Scientist: A tryptophan sits among arginines and phenylalanines at this site on a PHP domain-containing protein from a Candidatus Bathyarchaeota archaeon.

The target sequence is: MPLRIDLHVHTVHSVDSFITAKELAFFMKKRGLDGVAITDHDTVSGFREFRKKLDMLLIPGVEVSTGQGHVLGIGVERMVEAGLSFAETIDLIHDAGGLAIVAHPTAFFKGIPEERLDEGFDGMEVVNASAVPFHYSVRKNRMLAVKLDLPQTGGSDAHYGPEVGMGYSLVDADGEVDEVIGAIRRGAVKPFGRGIPWSTRVKRGFYNFKRLVGKL

The starting minibinder, 67 residues long, is: SRELLIIVLVDIVDTLISPIAGDDGVEVSADTDDEALLAAMGGTPEERKERFKIAMELLKIKRALQQ

Folding the sequences together gives this model.
Amino acid sequence: MPLRIDLHVHTVHSVDSFITAKELAFFMKKRGLDGVAITDHDTVSGFREFRKKLDMLLIPGVEVSTGQGHVLGIGVERMVEAGLSFAETIDLIHDAGGLAIVAHPTAFFKGIPEERLDEGFDGMEVVNASAVPFHYSVRKNRMLAVKLDLPQTGGSDAHYGPEVGMGYSLVDADGEVDEVIGAIRRGAVKPFGRGIPWSTRVKRGFYNFKRLVGKL
Amino acid sequence: SRELLIIVLVDIVDTLISPIAGDDGVEVSADTDDEALLAAMGGTPEERKERFKIAMELLKIKRALQQ
Repeated sequence: MPLRIDLHVHTVHSVDSFITAKELAFFMKKRGLDGVAITDHDTVSGFREFRKKLDMLLIPGVEVSTGQGHVLGIGVERMVEAGLSFAETIDLIHDAGGLAIVAHPTAFFKGIPEERLDEGFDGMEVVNASAVPFHYSVRKNRMLAVKLDLPQTGGSDAHYGPEVGMGYSLVDADGEVDEVIGAIRRGAVKPFGRGIPWSTRVKRGFYNFKRLVGKL
Repeated sequence: SRELLIIVLVDIVDTLISPIAGDDGVEVSADTDDEALLAAMGGTPEERKERFKIAMELLKIKRALQQ
């Protein structure tokens, strides 16, 4: 039976996320998720904390900032140096035993040629529930993934509890981290999702505004 | 902080783009073709073209904030 996994989730270990272990567990149940990848910005500390608190399928990960865009390291339990190239970042992720998934459509915003995406990535995030415009981003990323013959993943890019599971992947694997990684590597994965509801975006923005004001 | 201010401003821009682009639409999957993706955005083809133009201008603002 395929697993329903949100492969792109940020926690309180990311500066821009509110998601606690309790909130993650609540929304995983509410969305019917079998698992999540914890992919905090440039740190694995979120996974290291949350695995001690939750009895759920948590995939170790990180969202690595690079000079060319963001890369999800899926199955990564150790730090990956930020600020490097795609090629260097992919090598470091592979050395850590993980999968390198390109998280953002760089061709649209940065004018990066498609050939820079042909760098040895293991997949492309086609569905990112937080992306705007959502349907345009899905359409463009799917076109790129097909052209590059890459497995297609889905995730929420959640930073606020209610966003969890708005994007996800169906993974044809057993409920073990290594089985999930193997299934994604061989393309036994399909992306699903919808755009984050407008009301949810407003609420998230309100909480971030409160944080800004509280620091003044 | 400057970082938190940028986060707030980016959230505002995304919140403006989302309804213009029709992002609260139908769930999509790997099997959703281009015609179905366009239909999920809602509106007529002419309305989608105008909404896309507005969204692109807002995305330029978002890009500038993240510089």

Colleague: Every structure and binding verdict here comes from computation rather than experiment. Each trial changes the best binder so far, the template, and is compared with it.

Scientist: Binder Ile17 rests against target Val132 and Pro133, while binder Glu27 hydrogen-bonds to Tyr168 and touches Gly193. Would isoleucine 17 to phenylalanine, with glutamate 27 to aspartate, be a gain or a loss?

Colleague: A large predicted loss, so the template stays. Phe17 also reaches target Phe108 and Phe109, and Asp27 adds a salt bridge to target Arg194. But the binder shifts, and its Ile7 leaves target Asp16 and Asn208. Either the bulkier ring or the shorter acid could be responsible.

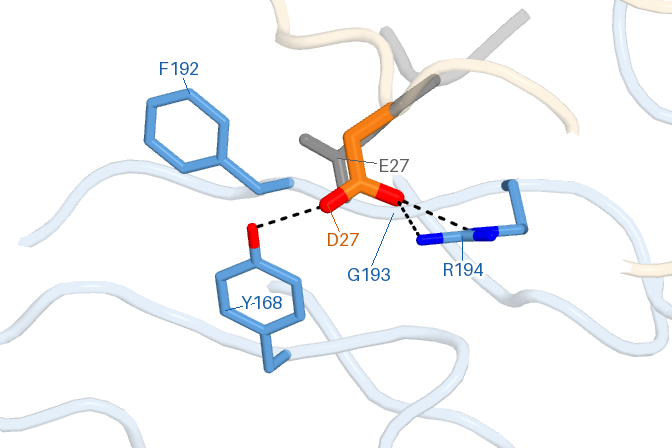
Glutamate 27 to aspartate, with the old side chain gray, the new one orange, and target Tyr168, Phe192, Gly193 and Arg194 blue. Throughout, dashed lines are the polar contacts of just the one model drawn; the discussion ignores those that don't recur across predictions.

Scientist: Pro19, in the binder's first helix, lies against target Trp198. Evaluate proline 19 to leucine: better binder, worse binder, or equivalent?

Colleague: Better, by prediction, and it becomes the template. Leu19 keeps that contact, and binder Ser18 meets target Arg201, though binder Thr15 loses Trp198. A longer, more flexible hydrophobic side chain may fit the broad indole ring better.

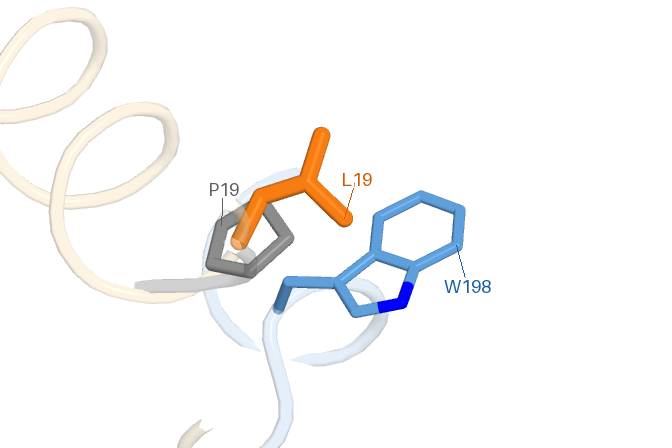
Proline 19 to leucine beside target Trp198.

Scientist: In the binder's loop, Asp24 now has no stable partner, while Leu37 in its second helix touches target Val138 and Arg139. Does aspartate 24 to leucine, with leucine 37 to methionine, weaken or strengthen binding?

Colleague: It strengthens predicted binding, and both changes carry forward. Met37 keeps those neighbours and adds target His135, while Leu24 finds no lasting contact. Methionine's flexible reach may help, but the pair shares the credit.

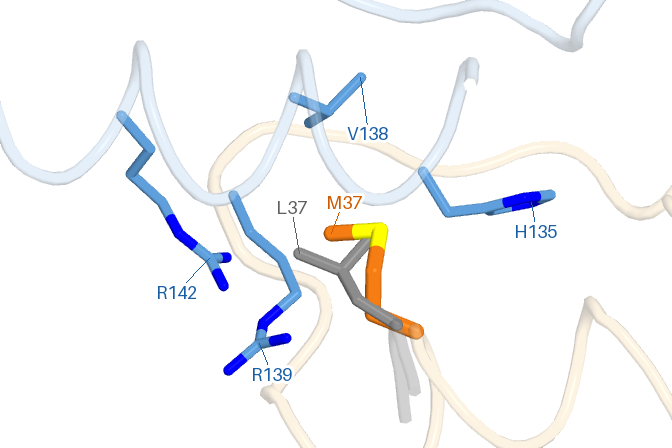
Leucine 37 to methionine among target His135, Val138, Arg139 and Arg142.

Scientist: Binder Ile17 still sits on target Val132 and Pro133, and Ala55 in the third helix grazes that proline. Would isoleucine 17 to histidine, with alanine 55 to leucine, be a gain or a loss?

Colleague: A computed loss, so neither is kept. Both retain their neighbours, but binder Asp14 loses target Val132 and binder Met56 loses Pro133. A polar ring may suit this nonpolar patch poorly, or the leucine may crowd it.

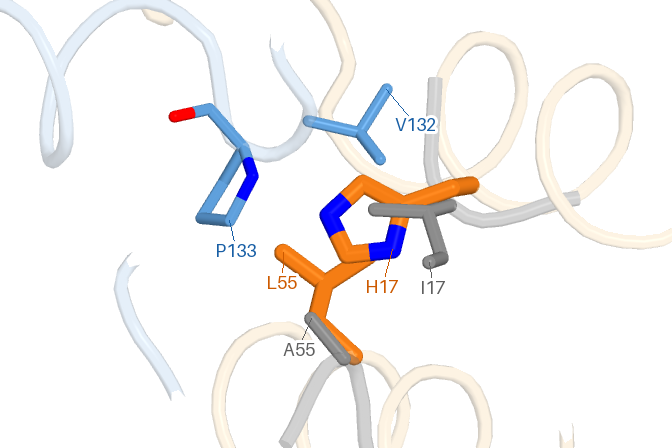
Isoleucine 17 to histidine and alanine 55 to leucine near target Val132 and Pro133.

Scientist: On that same patch, is isoleucine 17 to glutamine alone better, worse, or equivalent?

Colleague: A worse binder in the prediction, and it is dropped. Gln17 holds target Val132 but loses Pro133. That suggests the patch prefers an aliphatic partner, since its side chains offer an amide no hydrogen bonds.

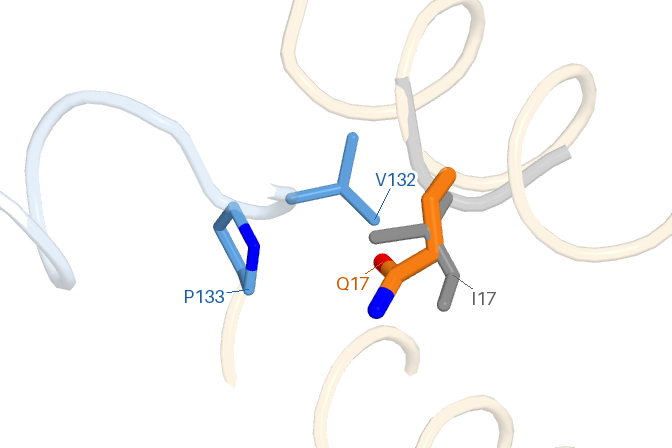
Isoleucine 17 to glutamine beside target Val132 and Pro133.

Scientist: Binder Asp23 touches target His135. Binder Val28 nestles against Phe134 and Val138, with a backbone hydrogen bond to Gly193. Does aspartate 23 to glutamine, with valine 28 to leucine, weaken or strengthen binding?

Colleague: It sharply weakens modelled binding, so the template stands. Gln23 only brushes target His135, while Leu28 keeps valine's contacts and adds that histidine. The contacts hardly explain so large a drop. Valine's branching near the backbone may better support an extended loop.

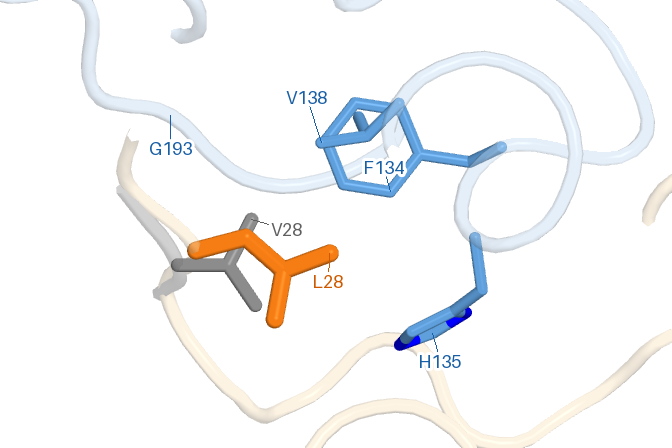
Valine 28 to leucine with target Phe134, His135, Val138 and Gly193.

Scientist: Binder Ser29, in the loop, lies on target Phe192, and binder Arg63, in the third helix, on Phe109. Would serine 29 to threonine, with arginine 63 to histidine, be a gain or a loss?

Colleague: A predicted gain, and both join the template. Each keeps its partner. Threonine's extra methyl and histidine's ring could each suit an aromatic neighbour, though this trial cannot separate them.

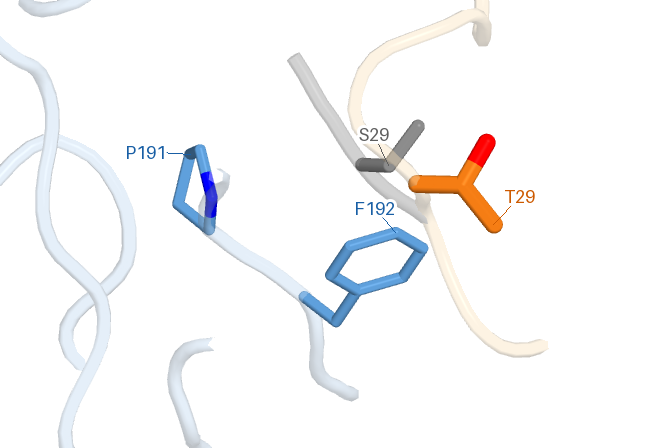
Serine 29 to threonine beside target Pro191 and Phe192.

Scientist: Binder Asp33 skims target Arg142, and binder Arg48 skims Tyr136. How do you evaluate aspartate 33 to serine with arginine 48 to isoleucine?

Colleague: As a worse binder, computationally, so neither stays. Ser33 remains marginal, Ile48 has no stable contact, and binder Leu38 and Met41 lose target Tyr136. Removing an acid near an arginine may cost attraction, or the second helix may settle differently.

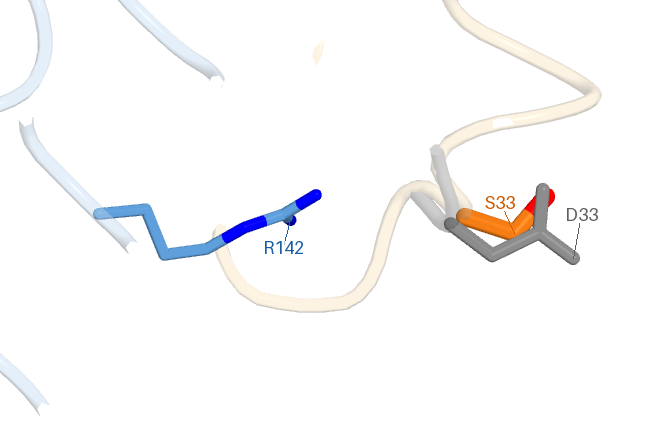
Aspartate 33 to serine near target Arg142.

Scientist: Binder Ser18 lightly touches target Val132, Ile196, Pro197, Trp198 and Arg201, and Gly22 in the binder's loop just reaches His135. Does serine 18 to aspartate, with glycine 22 to lysine, weaken or strengthen binding?

Colleague: It is expected to weaken binding greatly, and both are discarded. Asp18 does form a salt bridge with target Arg201, but binder Thr15 loses that arginine, and Lys22 has no steady partner. Partly burying a charge may be costly, or the loop may need glycine's flexibility.

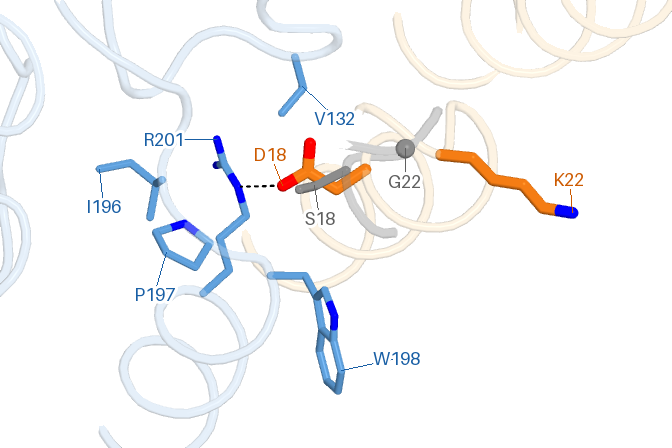
Serine 18 to aspartate and glycine 22 to lysine, with target Val132, Trp198 and Arg201.

Scientist: Binder Val26 grazes target Gly193 and Arg194, while binder His63 leans on Phe109. Would valine 26 to alanine, with histidine 63 to valine, be a gain or a loss?

Colleague: A large modelled loss, leaving the template unchanged. Ala26 makes only glancing contacts, Val63 scarcely reaches target Phe109, and binder Asp34 loses its salt bridge to Arg142. Both side chains shrink, so either may leave the interface less well supported.

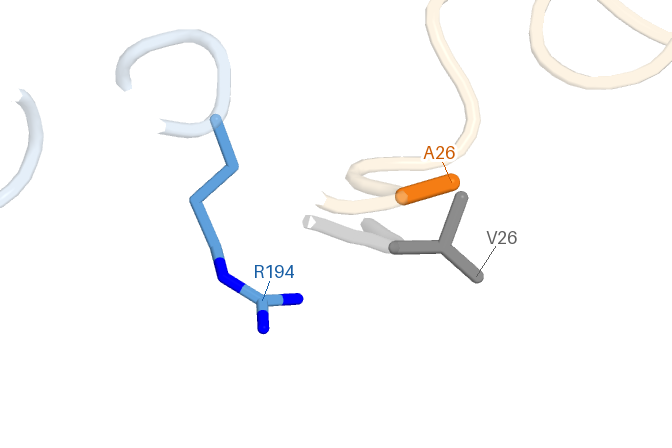
Valine 26 to alanine near target Arg194.

Scientist: Binder Leu5, in the first helix, touches target Leu212, and binder Glu27 hydrogen-bonds to Tyr168. Evaluate leucine 5 to alanine with glutamate 27 to glutamine: better, worse, or equivalent?

Colleague: Equivalent in predicted binding, so the template is retained. Ala5 still meets target Leu212, and Gln27 keeps the hydrogen bond. Position 27 seems not to need a charge, since an amide of similar length can do the same job.

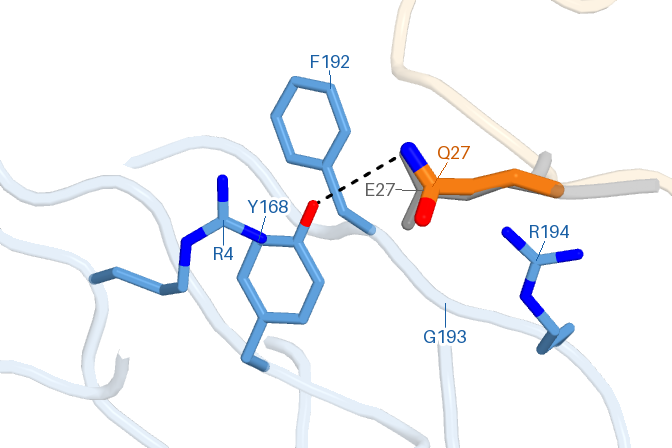
Glutamate 27 to glutamine with target Tyr168, Phe192, Gly193 and Arg194.

Scientist: Binder Val28 now rests on target Phe134 and still pairs with the backbone of Gly193. Does valine 28 to glycine weaken or strengthen binding?

Colleague: It weakens computed binding severely, so valine stays. Gly28 loses both interactions and merely brushes target Phe192 and Arg194. Binder Gly25 also loses its backbone hydrogen bond to that arginine. Valine probably both covers the ring and holds the loop in shape.

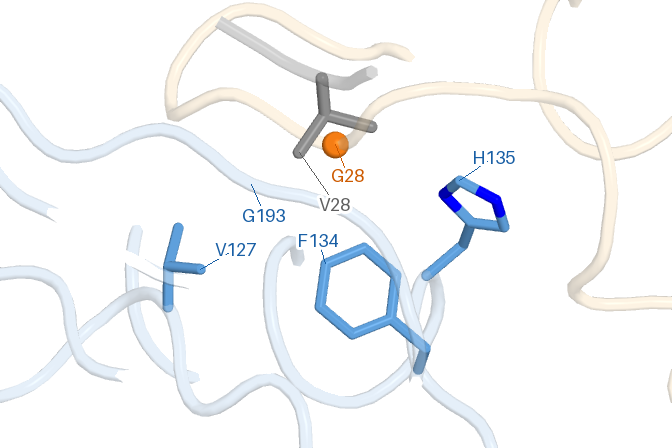
Valine 28 to glycine among target Val127, Phe134, His135 and Gly193.

Scientist: In the binder's third helix, Arg48 is at the fringe of target Tyr136, and Met56 spans target Phe108 and Phe109. Would arginine 48 to tryptophan, with methionine 56 to leucine, be a gain or a loss?

Colleague: A large loss is predicted, and neither carries forward. Trp48 finds no lasting partner, Leu56 keeps only target Phe108, and binder Met37 loses Val138. Leucine may be too short to span both rings, although replacing Arg48, as in the earlier losing pair, could also matter.

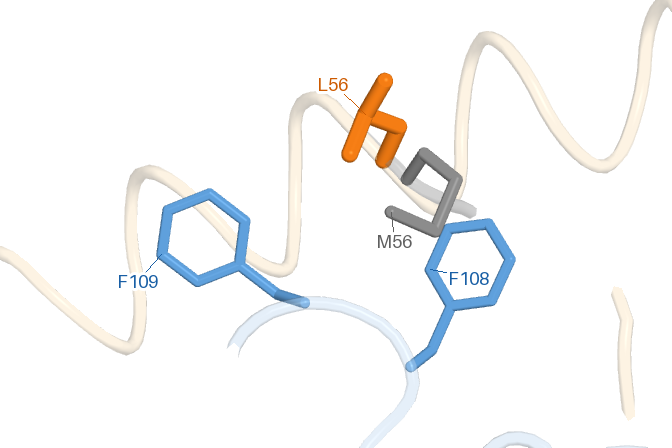
Methionine 56 to leucine beside target Phe108 and Phe109.

Scientist: Ala40, in the binder's second helix, sits against target His135. Does alanine 40 to serine make a better, worse, or equivalent binder?

Colleague: A worse one, by prediction, so alanine remains. Ser40 hydrogen-bonds to the histidine, but binder Leu38 and Met41 lose target Tyr136. The new bond may not repay the lost packing and serine's weaker preference for helices.

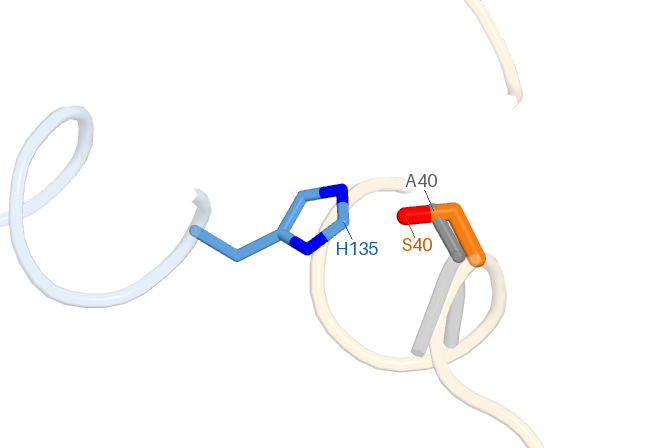
Alanine 40 to serine beside target His135.

Scientist: In the binder's first helix, Glu3 hardly reaches target Val15, and Asp14 touches target Val132. Does glutamate 3 to lysine, with aspartate 14 to arginine, weaken or strengthen binding?

Colleague: Neither; predicted binding is about steady, and the template stays. Lys3 has no stable contact. Arg14 keeps target Val132 and hydrogen-bonds to the backbone of Ser130, but lies near positively charged Arg201. The bond and the repulsion may offset each other.

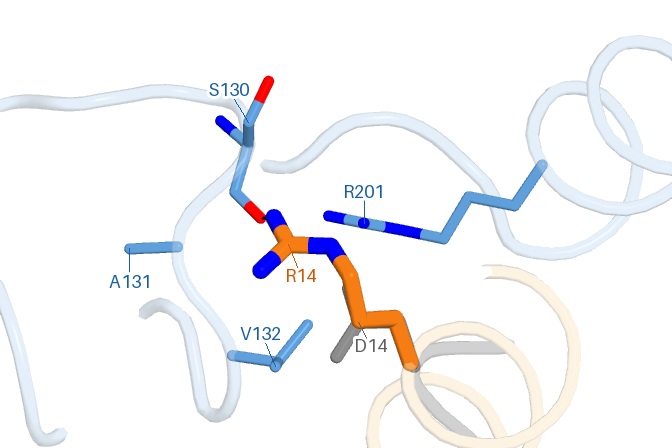
Aspartate 14 to arginine with target Ser130, Ala131, Val132 and Arg201.

Scientist: Which design comes out best overall?

Colleague: The one carrying proline 19 to leucine, aspartate 24 to leucine, serine 29 to threonine, leucine 37 to methionine and arginine 63 to histidine. It is predicted to bind far better than the start, with a confidently modelled interface.

Its sequence is: SRELLIIVLVDIVDTLISLIAGDLGVEVTADTDDEAMLAAMGGTPEERKERFKIAMELLKIKHALQQ

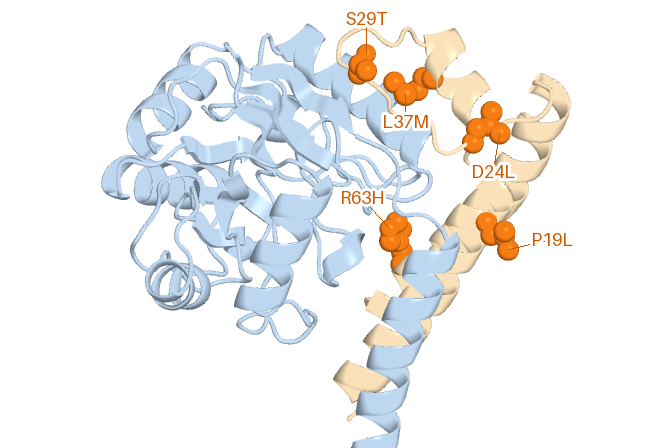
The whole final complex, with the target pale blue, the binder pale orange, and side chains that differ from the start as orange spheres.

Scientist: So what does this target want from a binder?

Colleague: The predictions favor well-fitted nonpolar side chains. Single changes support binder Ile17 on target Val132 and Pro133, Leu19 on target Trp198, Ala40 on target His135, and Val28 on target Phe134, with its backbone bonded to Gly193. Paired changes suggest, less firmly, flexible methionines at binder positions 37 and 56, threonine at 29 and histidine at 63 against aromatic rings, and glutamate or glutamine at 27 for target Tyr168. Binder Asp11 and Asp34 form salt bridges with target Arg204 and Arg142, though no trial changes them.

The predictions disfavor polar replacements at binder positions 17 and 40 and glycine at 28. They also suggest caution over extra bulk at 17 or 28, and over any new hydrogen bond or salt bridge that comes at the expense of existing packing.